# Side-chain requirements for a nanobody against a DUF3168 domain protein

The site on this DUF3168 domain-containing protein posed a problem of mixed chemistry. Its strands presented arginine, histidine and asparagine among hydrophobic side chains, while the neighbouring loops offered proline, leucine, acidic groups and exposed backbone. A binder had to cover the nonpolar surface without leaving buried polar groups unpaired.

Target sequence: MNYQAIRAAYEAPIATACAALSPAVPVFFDNLAASTLTSTSEYVLVNISFGLTTETALKTDFDYVRGSIVCRVHTPKGKGSTRNQTIINAITGAFQTLNATPRAAGAGVYARVGQISGPTFDAPVDLPHYIGRFSCGFTATVYP

Starting nanobody: EVQLVESGGGLVQAGGSLRLSCVASGISLENNYLAWYRQPPGNERDWVATILGDSIEYADSVKGRFTVSRDNAKNTLYLQMNSLEPEDTATYYCWDDLANIWGQGTLVTVSS

Predicted structure:
């Protein structure tokens, strides 16, 4: 099972969409260290969790993998919700493009995402960041 | 299930020190966006500090007196509180961004 290839199929569209923003927005996957970030920074935290893997091996040997993606978009307090929602829209737009482009994920991965849950803006008050949160499930088929 | 449990609260005289702990289960605190909050009696929760990776920020009212640290091996977030004042009296909570959950809190009482 090539979980790295599956991760890349979902991580790359998110990173590309955020890099295309003006200014570009850094993305950190699976809580990687962010030692240069401050209260004035914009950034996205992304966690990918895997669920049940089912192999179908009649005449082809491919895997069917499900999971979930949680995105948390951080913008400085005082910039308002518009910038946060712009970043969210860039990511959800990339997911729409992913779903519309079969077998474009590369590395033998046919990747889709399900329906978006959120966004919600229910982080505690007075944080240095305004935080928008959304999630979706995913289904990936991996060809040998 | 994800849970956060605070401990280390108690009664202390003004000028004293306490160290609070927040132990997580079901989620790793390493490189997670975490916060300490406090709720004074009869008031709303106030932000105390945040930590993300090595980046730590403090509310102006506690800067220089409070220090946040994390022990990844014990999956524990700490709040070292020095030079305590009666206005620091509150129930202290930790909060986790990934799961959007709170601990149950630990009471700190600072007597004059």
């Amino acid at each position: 099972m090539n979980y790295q290839a599956i991760r890349a199929a979902y991580e790359a569209p998110i990173a590309t969409a955020c890099a295309a923003l003006s200014p570009a927005v850094p993305v950190f996957f699976d809580n990687l260290a962010a030692s240069t970030l401050t209260s004035t920074s914009e950034y996205v935290l992304v966690n990918i969790s895997f669920g049940l893997t089912t192999e179908t091996a009649l005449k082809t040997d491919f895997d069917y993998v499900r999971g979930s993606i949680v995105c948390r978009v951080h913008t400085p307090k005082g910039k308002g919700s518009t910038r946060n929602q712009t970043i969210i829209n860039a990511i959800t737009g990339a997911f729409q493009t992913l779903n519309a482009t079969p077998r474009a994920a590369g590395a033998g991965v046919y990747a889709r995402v399900g329906q978006i849950s959120g966004p919600t803006f229910d982080a505690p008050v007075d944080l240095p960041h305004y935080i928008g949160r959304f999630s979706c499930g995913f289904t990936a088929t991996v060809y040998p | 299930e994800v849970q956060l449990v605070e401990s280390g609260g108690g009664l202390v005289q003004a000028g004293g020190s306490l160290r609070l702990s927040c132990v997580a289960s079901g989620i790793s605190l390493e490189n997670n966006y975490l916060a300490w909050y406090r709720q004074p009696p009869g008031n709303e929760r106030d932000w105390v500090a945040t930590i993300l990776g090595d980046s730590i920020e403090y509310a102006d009212s506690v800067k220089g007196r409070f220090t946040v640290s994390r022990d990844n091996a014990k999956n524990t977030l700490y709040l070292q509180m020095n030079s305590l004042e009666p206005e620091d009296t509150a129930t202290y909570y930790c909060w986790d961004d990934l799961a959007n959950i709170w601990g149950q809190g630990t009471l700190v009482t600072v007597s004059s």

All structures and binding outcomes came from computational prediction, and none was measured. Each mutant was made from, and compared with, the best design so far, called the template. Residues are numbered sequentially along each chain, not by an antibody scheme. Mutated residues always belong to the nanobody, and the partners they contact belong to the target.

## 1. Position 33

The first mutant had glutamine in place of Tyr33, a CDR1 residue that lay against target His74 and Leu127 and hydrogen-bonded to His129. Predicted affinity decreased sharply. No reliable binding pose emerged. Glutamine can form hydrogen bonds, but probably could not replace a rigid ring that both covered this surface and positioned a hydroxyl.

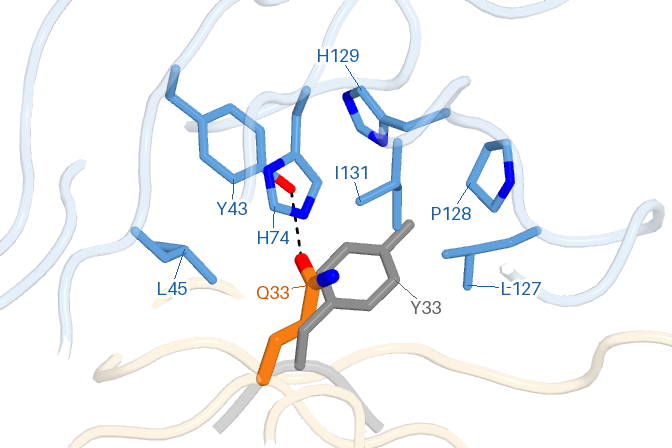
Glutamine in place of Tyr33 near target His74, Leu127 and His129, with the old side chain gray, the new one orange and target residues blue. Here and below, any dashes link polar atoms that lie close in one sampled model; the discussion ignores those that don't recur across predictions.

## 2. Positions 97 and 100

CDR3 received tryptophan in place of Asp97 and histidine in place of Asn100. Asp97 had formed a salt bridge with target Arg72, a hydrogen bond with His74 and a backbone hydrogen bond to Arg133; Asn100 had bonded to Asp122. The pair was predicted to be very harmful, and the complex could not be modelled with confidence. Exchanging a paired charge for a bulky ring was a plausible cause, although neither mutation was isolated.

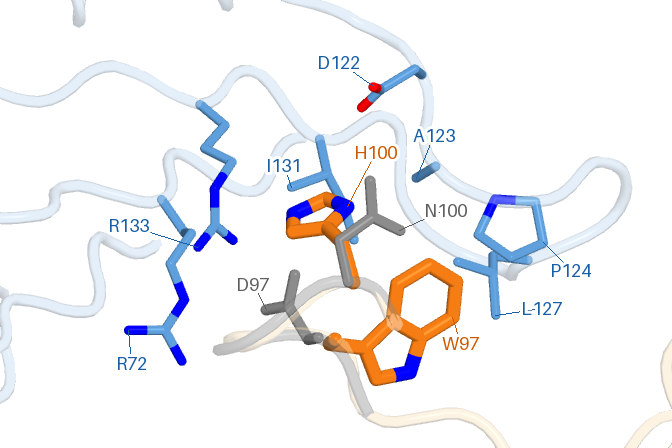
Tryptophan at 97 and histidine at 100, with target Arg72, Asp122 and Arg133.

## 3. Positions 30 and 98

This mutant combined arginine in place of Glu30, which had no steady contact from CDR1, with glutamate in place of Leu98 in CDR3. The leucine had rested on target Asn47 and Arg72, its backbone bonded to Arg133. The mutant was a better predicted binder and became the template.

Arg30 also lacked a steady partner, while Glu98 kept the Arg72 and Arg133 contacts. Elsewhere, nanobody Asp54 and Ser55 gained contacts with target Ser35 and Thr38, and CDR1 lost packing on Leu32 and Leu127. An acid may have suited the nearby arginines, but the credit could not be divided between the mutations.

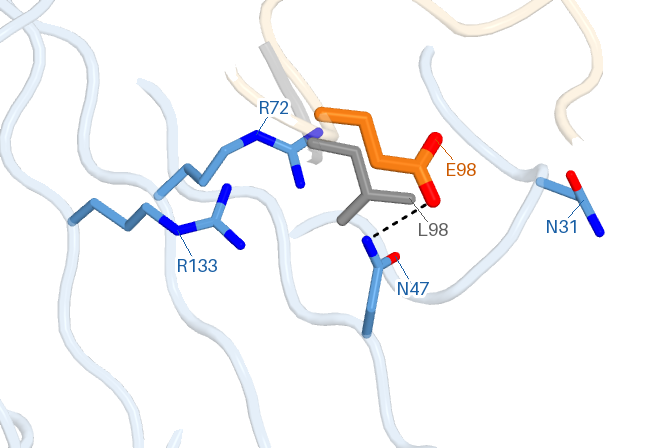
Glutamate in place of Leu98, with target Asn47, Arg72 and Arg133.

## 4. Positions 31 and 57

Glutamine in place of nanobody Asn31 was paired with phenylalanine in place of Glu57. Asn31 had touched target Ala33, and Glu57, in CDR2, had hydrogen-bonded to Ser39 and packed against it and Pro128. Together they were predicted to destabilize the complex severely, leaving its arrangement uncertain. Phenylalanine could not supply the side-chain hydrogen bond, though the longer amide at 31 may also have fitted badly.

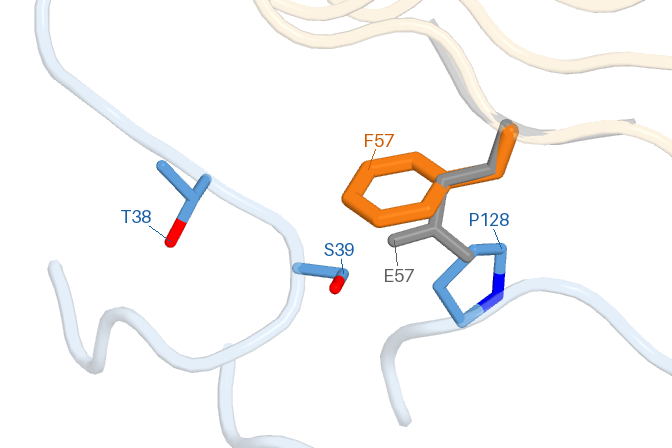
Phenylalanine in place of Glu57, with target Thr38, Ser39 and Pro128.

## 5. Position 52

In CDR2, valine was introduced in place of Leu52, which had leaned on target Leu37, Thr38 and Tyr43. Predicted affinity increased, and the mutation was carried forward. Valine touched only Leu37, and neighbouring contacts with Ser35 and Thr38 disappeared. However, nanobody Tyr33 regained target Leu127 and Glu98 packed against Asn47. The shorter side chain may have let the other loops settle more closely.

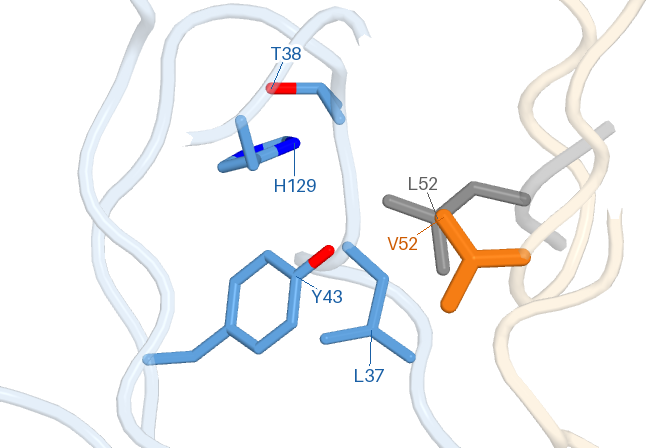
Valine in place of Leu52, with target Leu37, Thr38 and Tyr43.

## 6. Position 97

The next mutant carried serine in place of Asp97, the partner of target Arg72, His74 and, through its backbone, Arg133. It was a much poorer predicted binder, with no dependable pose. Because serine is small, crowding was an unlikely cause. The result pointed instead to the carboxylate, which could balance the arginine's charge while accepting a hydrogen bond from the histidine.

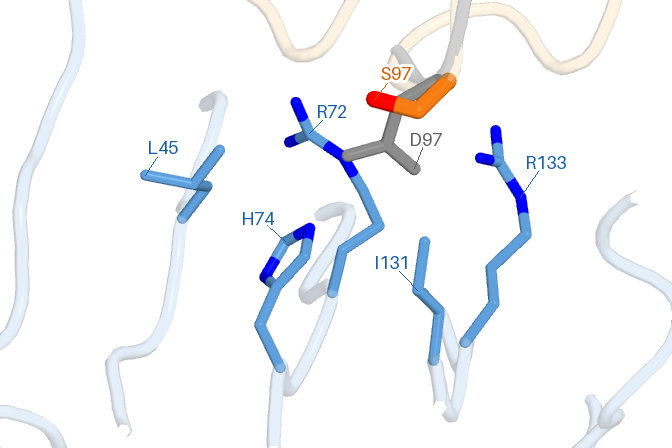
Serine in place of Asp97, with target Arg72, His74 and Arg133.

## 7. Position 33

Valine was tested in place of Tyr33. In this template the tyrosine packed against target His74, Leu127, His129 and Ile131, and bonded to both the side chain and backbone of His129. The mutation was predicted to be strongly harmful, and no convincing complex was obtained. Hydrophobicity alone seemed insufficient, since valine had neither the ring's reach nor its hydroxyl.

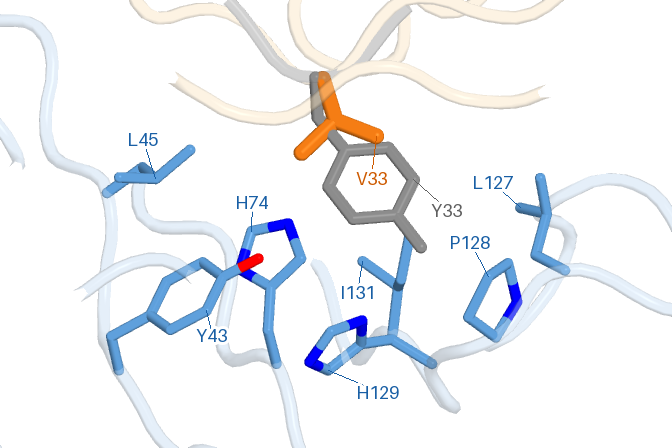
Valine in place of Tyr33, with target His74, Leu127, His129 and Ile131.

## 8. Position 98

Here tryptophan stood in place of Glu98, which had hydrogen-bonded to target Asn47, packed against it and Arg72, and bonded through its backbone to Arg133. Predicted affinity fell steeply. The indole lay on target Asp30, Asn31, Leu45, Val46 and Asn47, away from both arginines. Nanobody Tyr33, Trp95 and Asp97 each lost some packing, although Ser55 regained Thr38. The new surface apparently did not repay the lost polar bonds and disturbed neighbours.

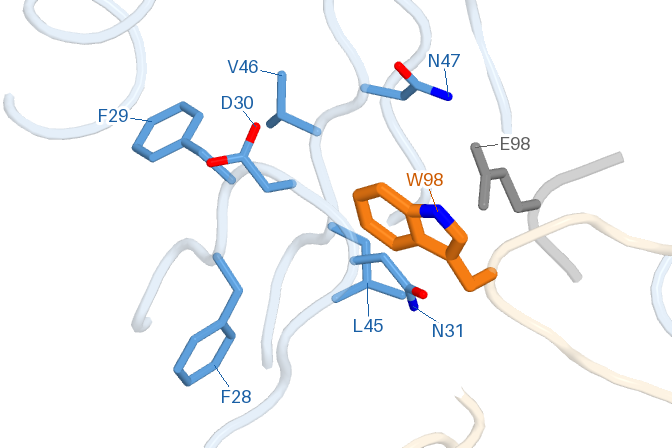
Tryptophan in place of Glu98, with target Asp30, Asn31, Leu45 and Asn47.

## 9. Positions 50 and 97

Isoleucine in place of Thr50, a CDR2 residue touching target Pro128, accompanied tyrosine in place of Asp97, the partner of Arg72 and His74. The combination was predicted to destabilize the complex greatly, and the nanobody could not be placed reliably. Losing the carboxylate could have sufficed, as the serine mutant suggested, so the effect of isoleucine remained unknown.

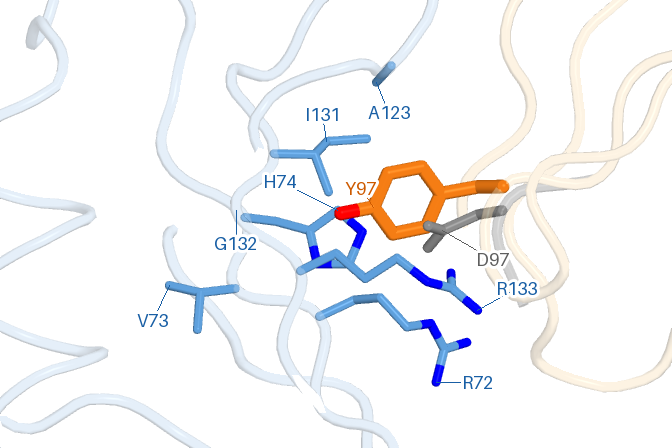
Tyrosine in place of Asp97, with target Arg72, His74 and Arg133.

## 10. Positions 98 and 99

This mutant had leucine in place of Glu98 and proline in place of Ala99. The glutamate had engaged target Asn47, Arg72 and Arg133, whereas the alanine only grazed Arg133. A far poorer predicted binder resulted.

Leu98 packed against Asn47, Val70 and Arg72 without hydrogen bonds, and Pro99 made no lasting contact. Nanobody Asp97 lost its bond to His74 and Tyr33 loosened its hold on His129, although Glu57 gained a bond to the Ser39 backbone. Leucine had bonded to Arg133 in the starting design, so proline may have distorted CDR3, but the two effects were not separated.

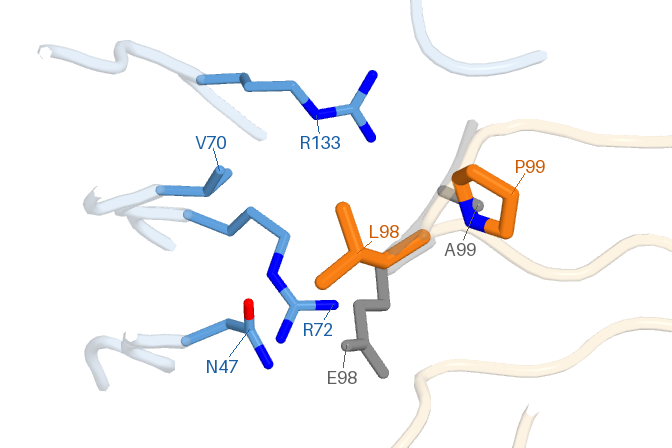
Leucine at 98 and proline at 99, with target Asn47, Val70, Arg72 and Arg133.

## 11. Position 95

Serine was put in place of Trp95, the CDR3 residue covering target Ala123, Pro124 and Leu127. Predicted affinity decreased markedly, and no trustworthy pose was found. A small polar side chain presumably left a gap over this hydrophobic stretch of loop, which the broad indole had shielded from water.

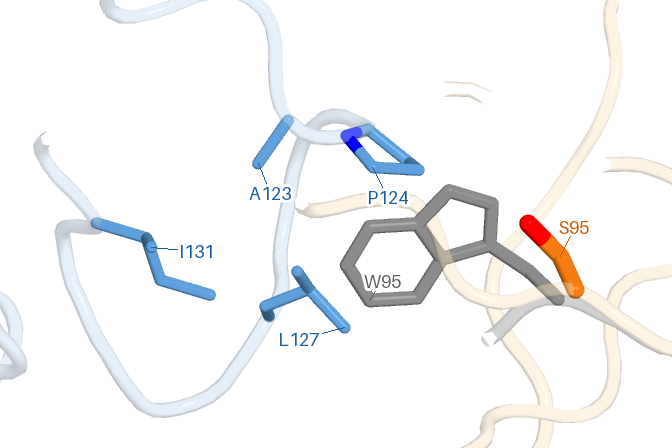
Serine in place of Trp95, with target Ala123, Pro124 and Leu127.

## 12. Positions 33 and 52

Phenylalanine in place of Tyr33 was combined with methionine in place of Val52. The tyrosine had bonded to target His129 and packed among His74, Leu127 and Ile131; the valine had touched Leu37. These mutations were predicted to be highly harmful, and the binding mode was unresolved. Either the missing hydroxyl or the longer side chain at 52 could have been responsible.

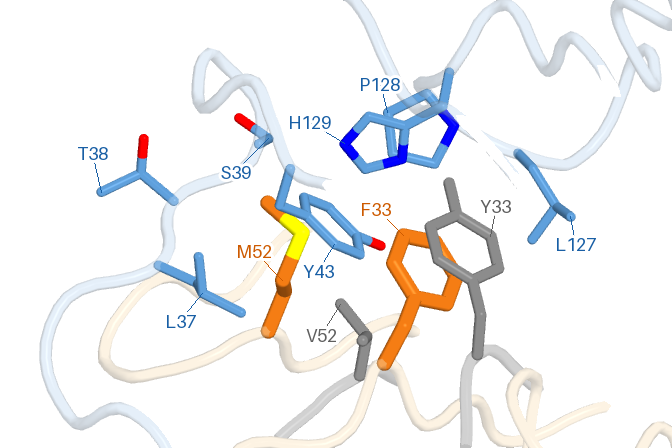
Phenylalanine at 33 and methionine at 52, with target Leu37, Tyr43 and His129.

## 13. Position 55

The mutation was glutamate in place of Ser55, a CDR2 residue that only brushed target Leu37, Thr38 and Ser39. It was predicted to destabilize the complex substantially, and no credible pose remained. Such light contacts did not explain the loss. Possibly a larger, charged group could not be accommodated so close to the target loop.

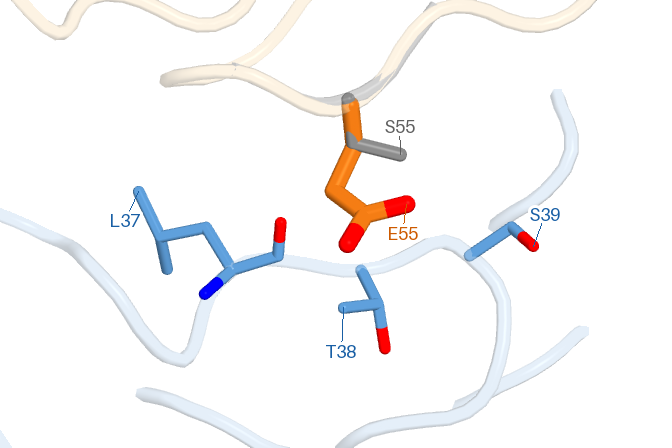
Glutamate in place of Ser55, with target Leu37, Thr38 and Ser39.

## 14. Position 98

Aspartate in place of Glu98 shortened the side chain that met target Asn47 and Arg72 while preserving its charge. The mutant was a much poorer predicted binder. Yet Asp98 kept the bonds to Asn47 and Arg133 and added a salt bridge with Arg72. It lost packing on Asn47, while nanobody Tyr33 lost its bond to the His129 backbone and Glu57 left Pro128. The contacts gave no clear explanation, although the shorter reach may have shifted the whole interface.

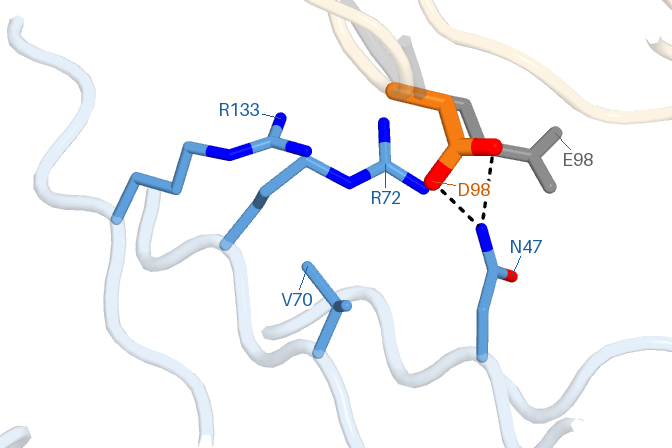
Aspartate in place of Glu98, with target Asn47, Arg72 and Arg133.

## 15. Position 33

Tryptophan was examined in place of Tyr33, whose ring sat among target His74, Leu127, His129 and Ile131. Predicted affinity dropped considerably, and modelling gave no secure pose. Although aromatic and able to donate a hydrogen bond, the indole is wider and holds its donor elsewhere, probably out of register with His129.

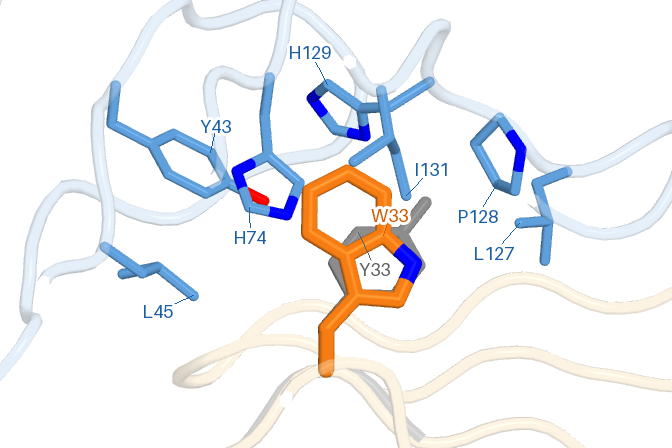
Tryptophan in place of Tyr33, with target His74, Leu127, His129 and Ile131.

## 16. Position 33

Phenylalanine in place of Tyr33, this time alone, removed only the hydroxyl from the residue bonded to target His129. The mutation was predicted to be very harmful, with no well-defined complex. This implicated the hydroxyl directly, and showed that the earlier double mutant's predicted loss could have arisen without methionine at 52.

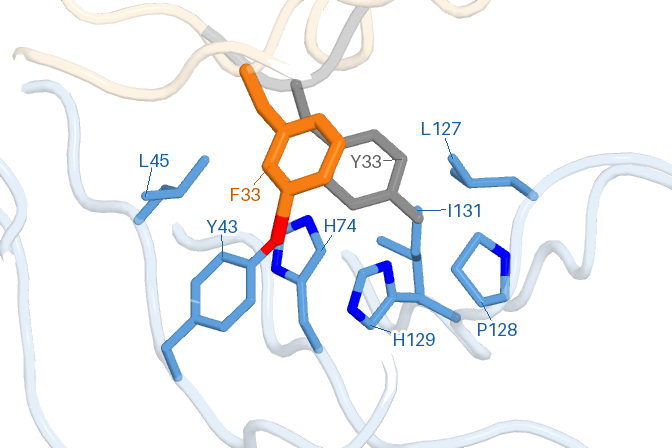
Phenylalanine in place of Tyr33, with target His74, Leu127 and His129.

## 17. Positions 98 and 100

Aspartate in place of Glu98, the contact for target Asn47, Arg72 and Arg133, was joined by phenylalanine in place of Asn100, which had bonded to Asp122. The pair was predicted to destabilize the complex heavily. Unlike the single aspartate mutant, it yielded no reliable pose. This hinted at a further cost from putting a nonpolar ring beside Asp122, though phenylalanine was not tested alone.

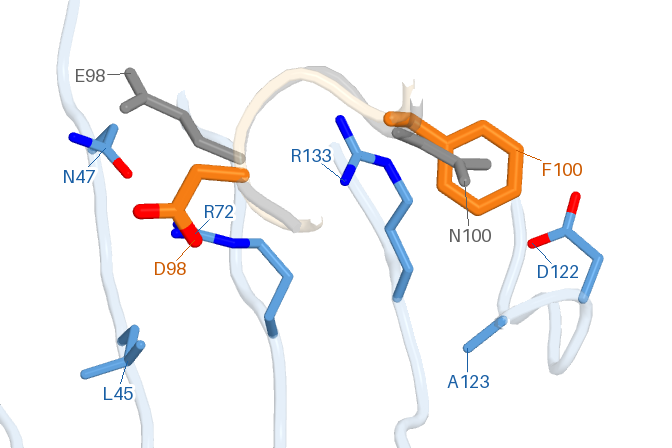
Aspartate at 98 and phenylalanine at 100, with target Asn47, Arg72 and Asp122.

## 18. Position 56

Proline was introduced in place of Ile56, a CDR2 residue without steady target contact. The mutation was predicted to be helpful and was retained. Proline made no steady contact either, but nanobody Asn31 gained hydrogen bonds to target Asn47 and the backbones of Phe28 and Val46, while Tyr33 lost its bond to the His129 backbone. The effect was presumably indirect, perhaps through a stiffer CDR2 altering how the nanobody sat.

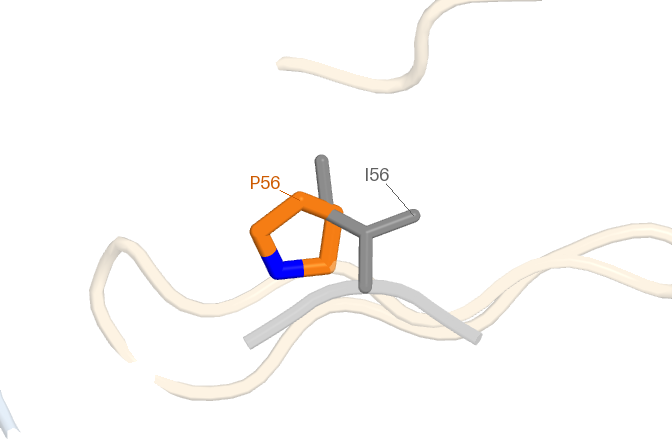
Close-up of proline in place of Ile56.

## The resulting design and the needs of the site

The best design carried Arg30, Val52, Pro56 and Glu98. It was a far better predicted binder than the starting nanobody, and its interface was modelled with confidence.

Final nanobody: EVQLVESGGGLVQAGGSLRLSCVASGISLRNNYLAWYRQPPGNERDWVATIVGDSPEYADSVKGRFTVSRDNAKNTLYLQMNSLEPEDTATYYCWDDEANIWGQGTLVTVSS

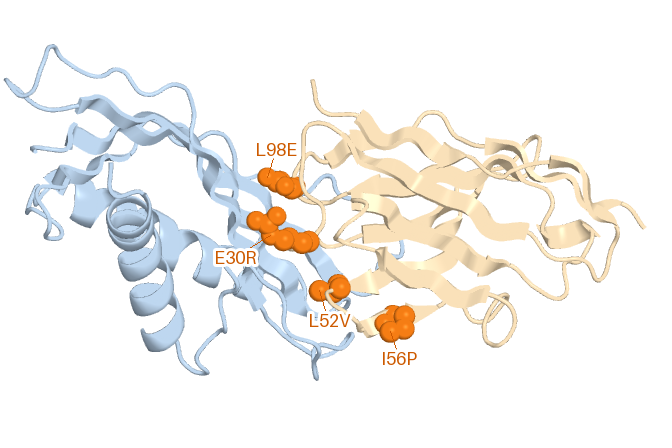
The final complex, with the target pale blue, the nanobody pale orange and side chains differing from the start as orange spheres.

The predictions favored a core of four nanobody residues. Tyr33 supplied both a ring and a hydroxyl for the surface around target His129, and Trp95 covered Ala123, Pro124 and Leu127. Asp97 provided a carboxylate for Arg72 and His74, while Glu98 offered an acid long enough to pack against Asn47 as well as bond to it.

Around this core, the models favored compact CDR2 residues: valine at 52, serine at 55 and proline at 56. In the final complex, nanobody Arg30 formed a salt bridge with target Asp30, and Asn31, Asn32, Glu57 and Asn100 added hydrogen bonds, although none was tested alone. Framework Tyr37, Trp47 and Trp102 lay against the target loop from Pro124 to Pro128 and were never varied.

The predictions argued against replacing Tyr33 even with another aromatic, removing the charge at 97, shrinking Trp95, putting glutamate at 55, or using tryptophan or aspartate at 98. Neither a broader contact surface nor an extra salt bridge guaranteed higher predicted affinity when neighbouring contacts were lost.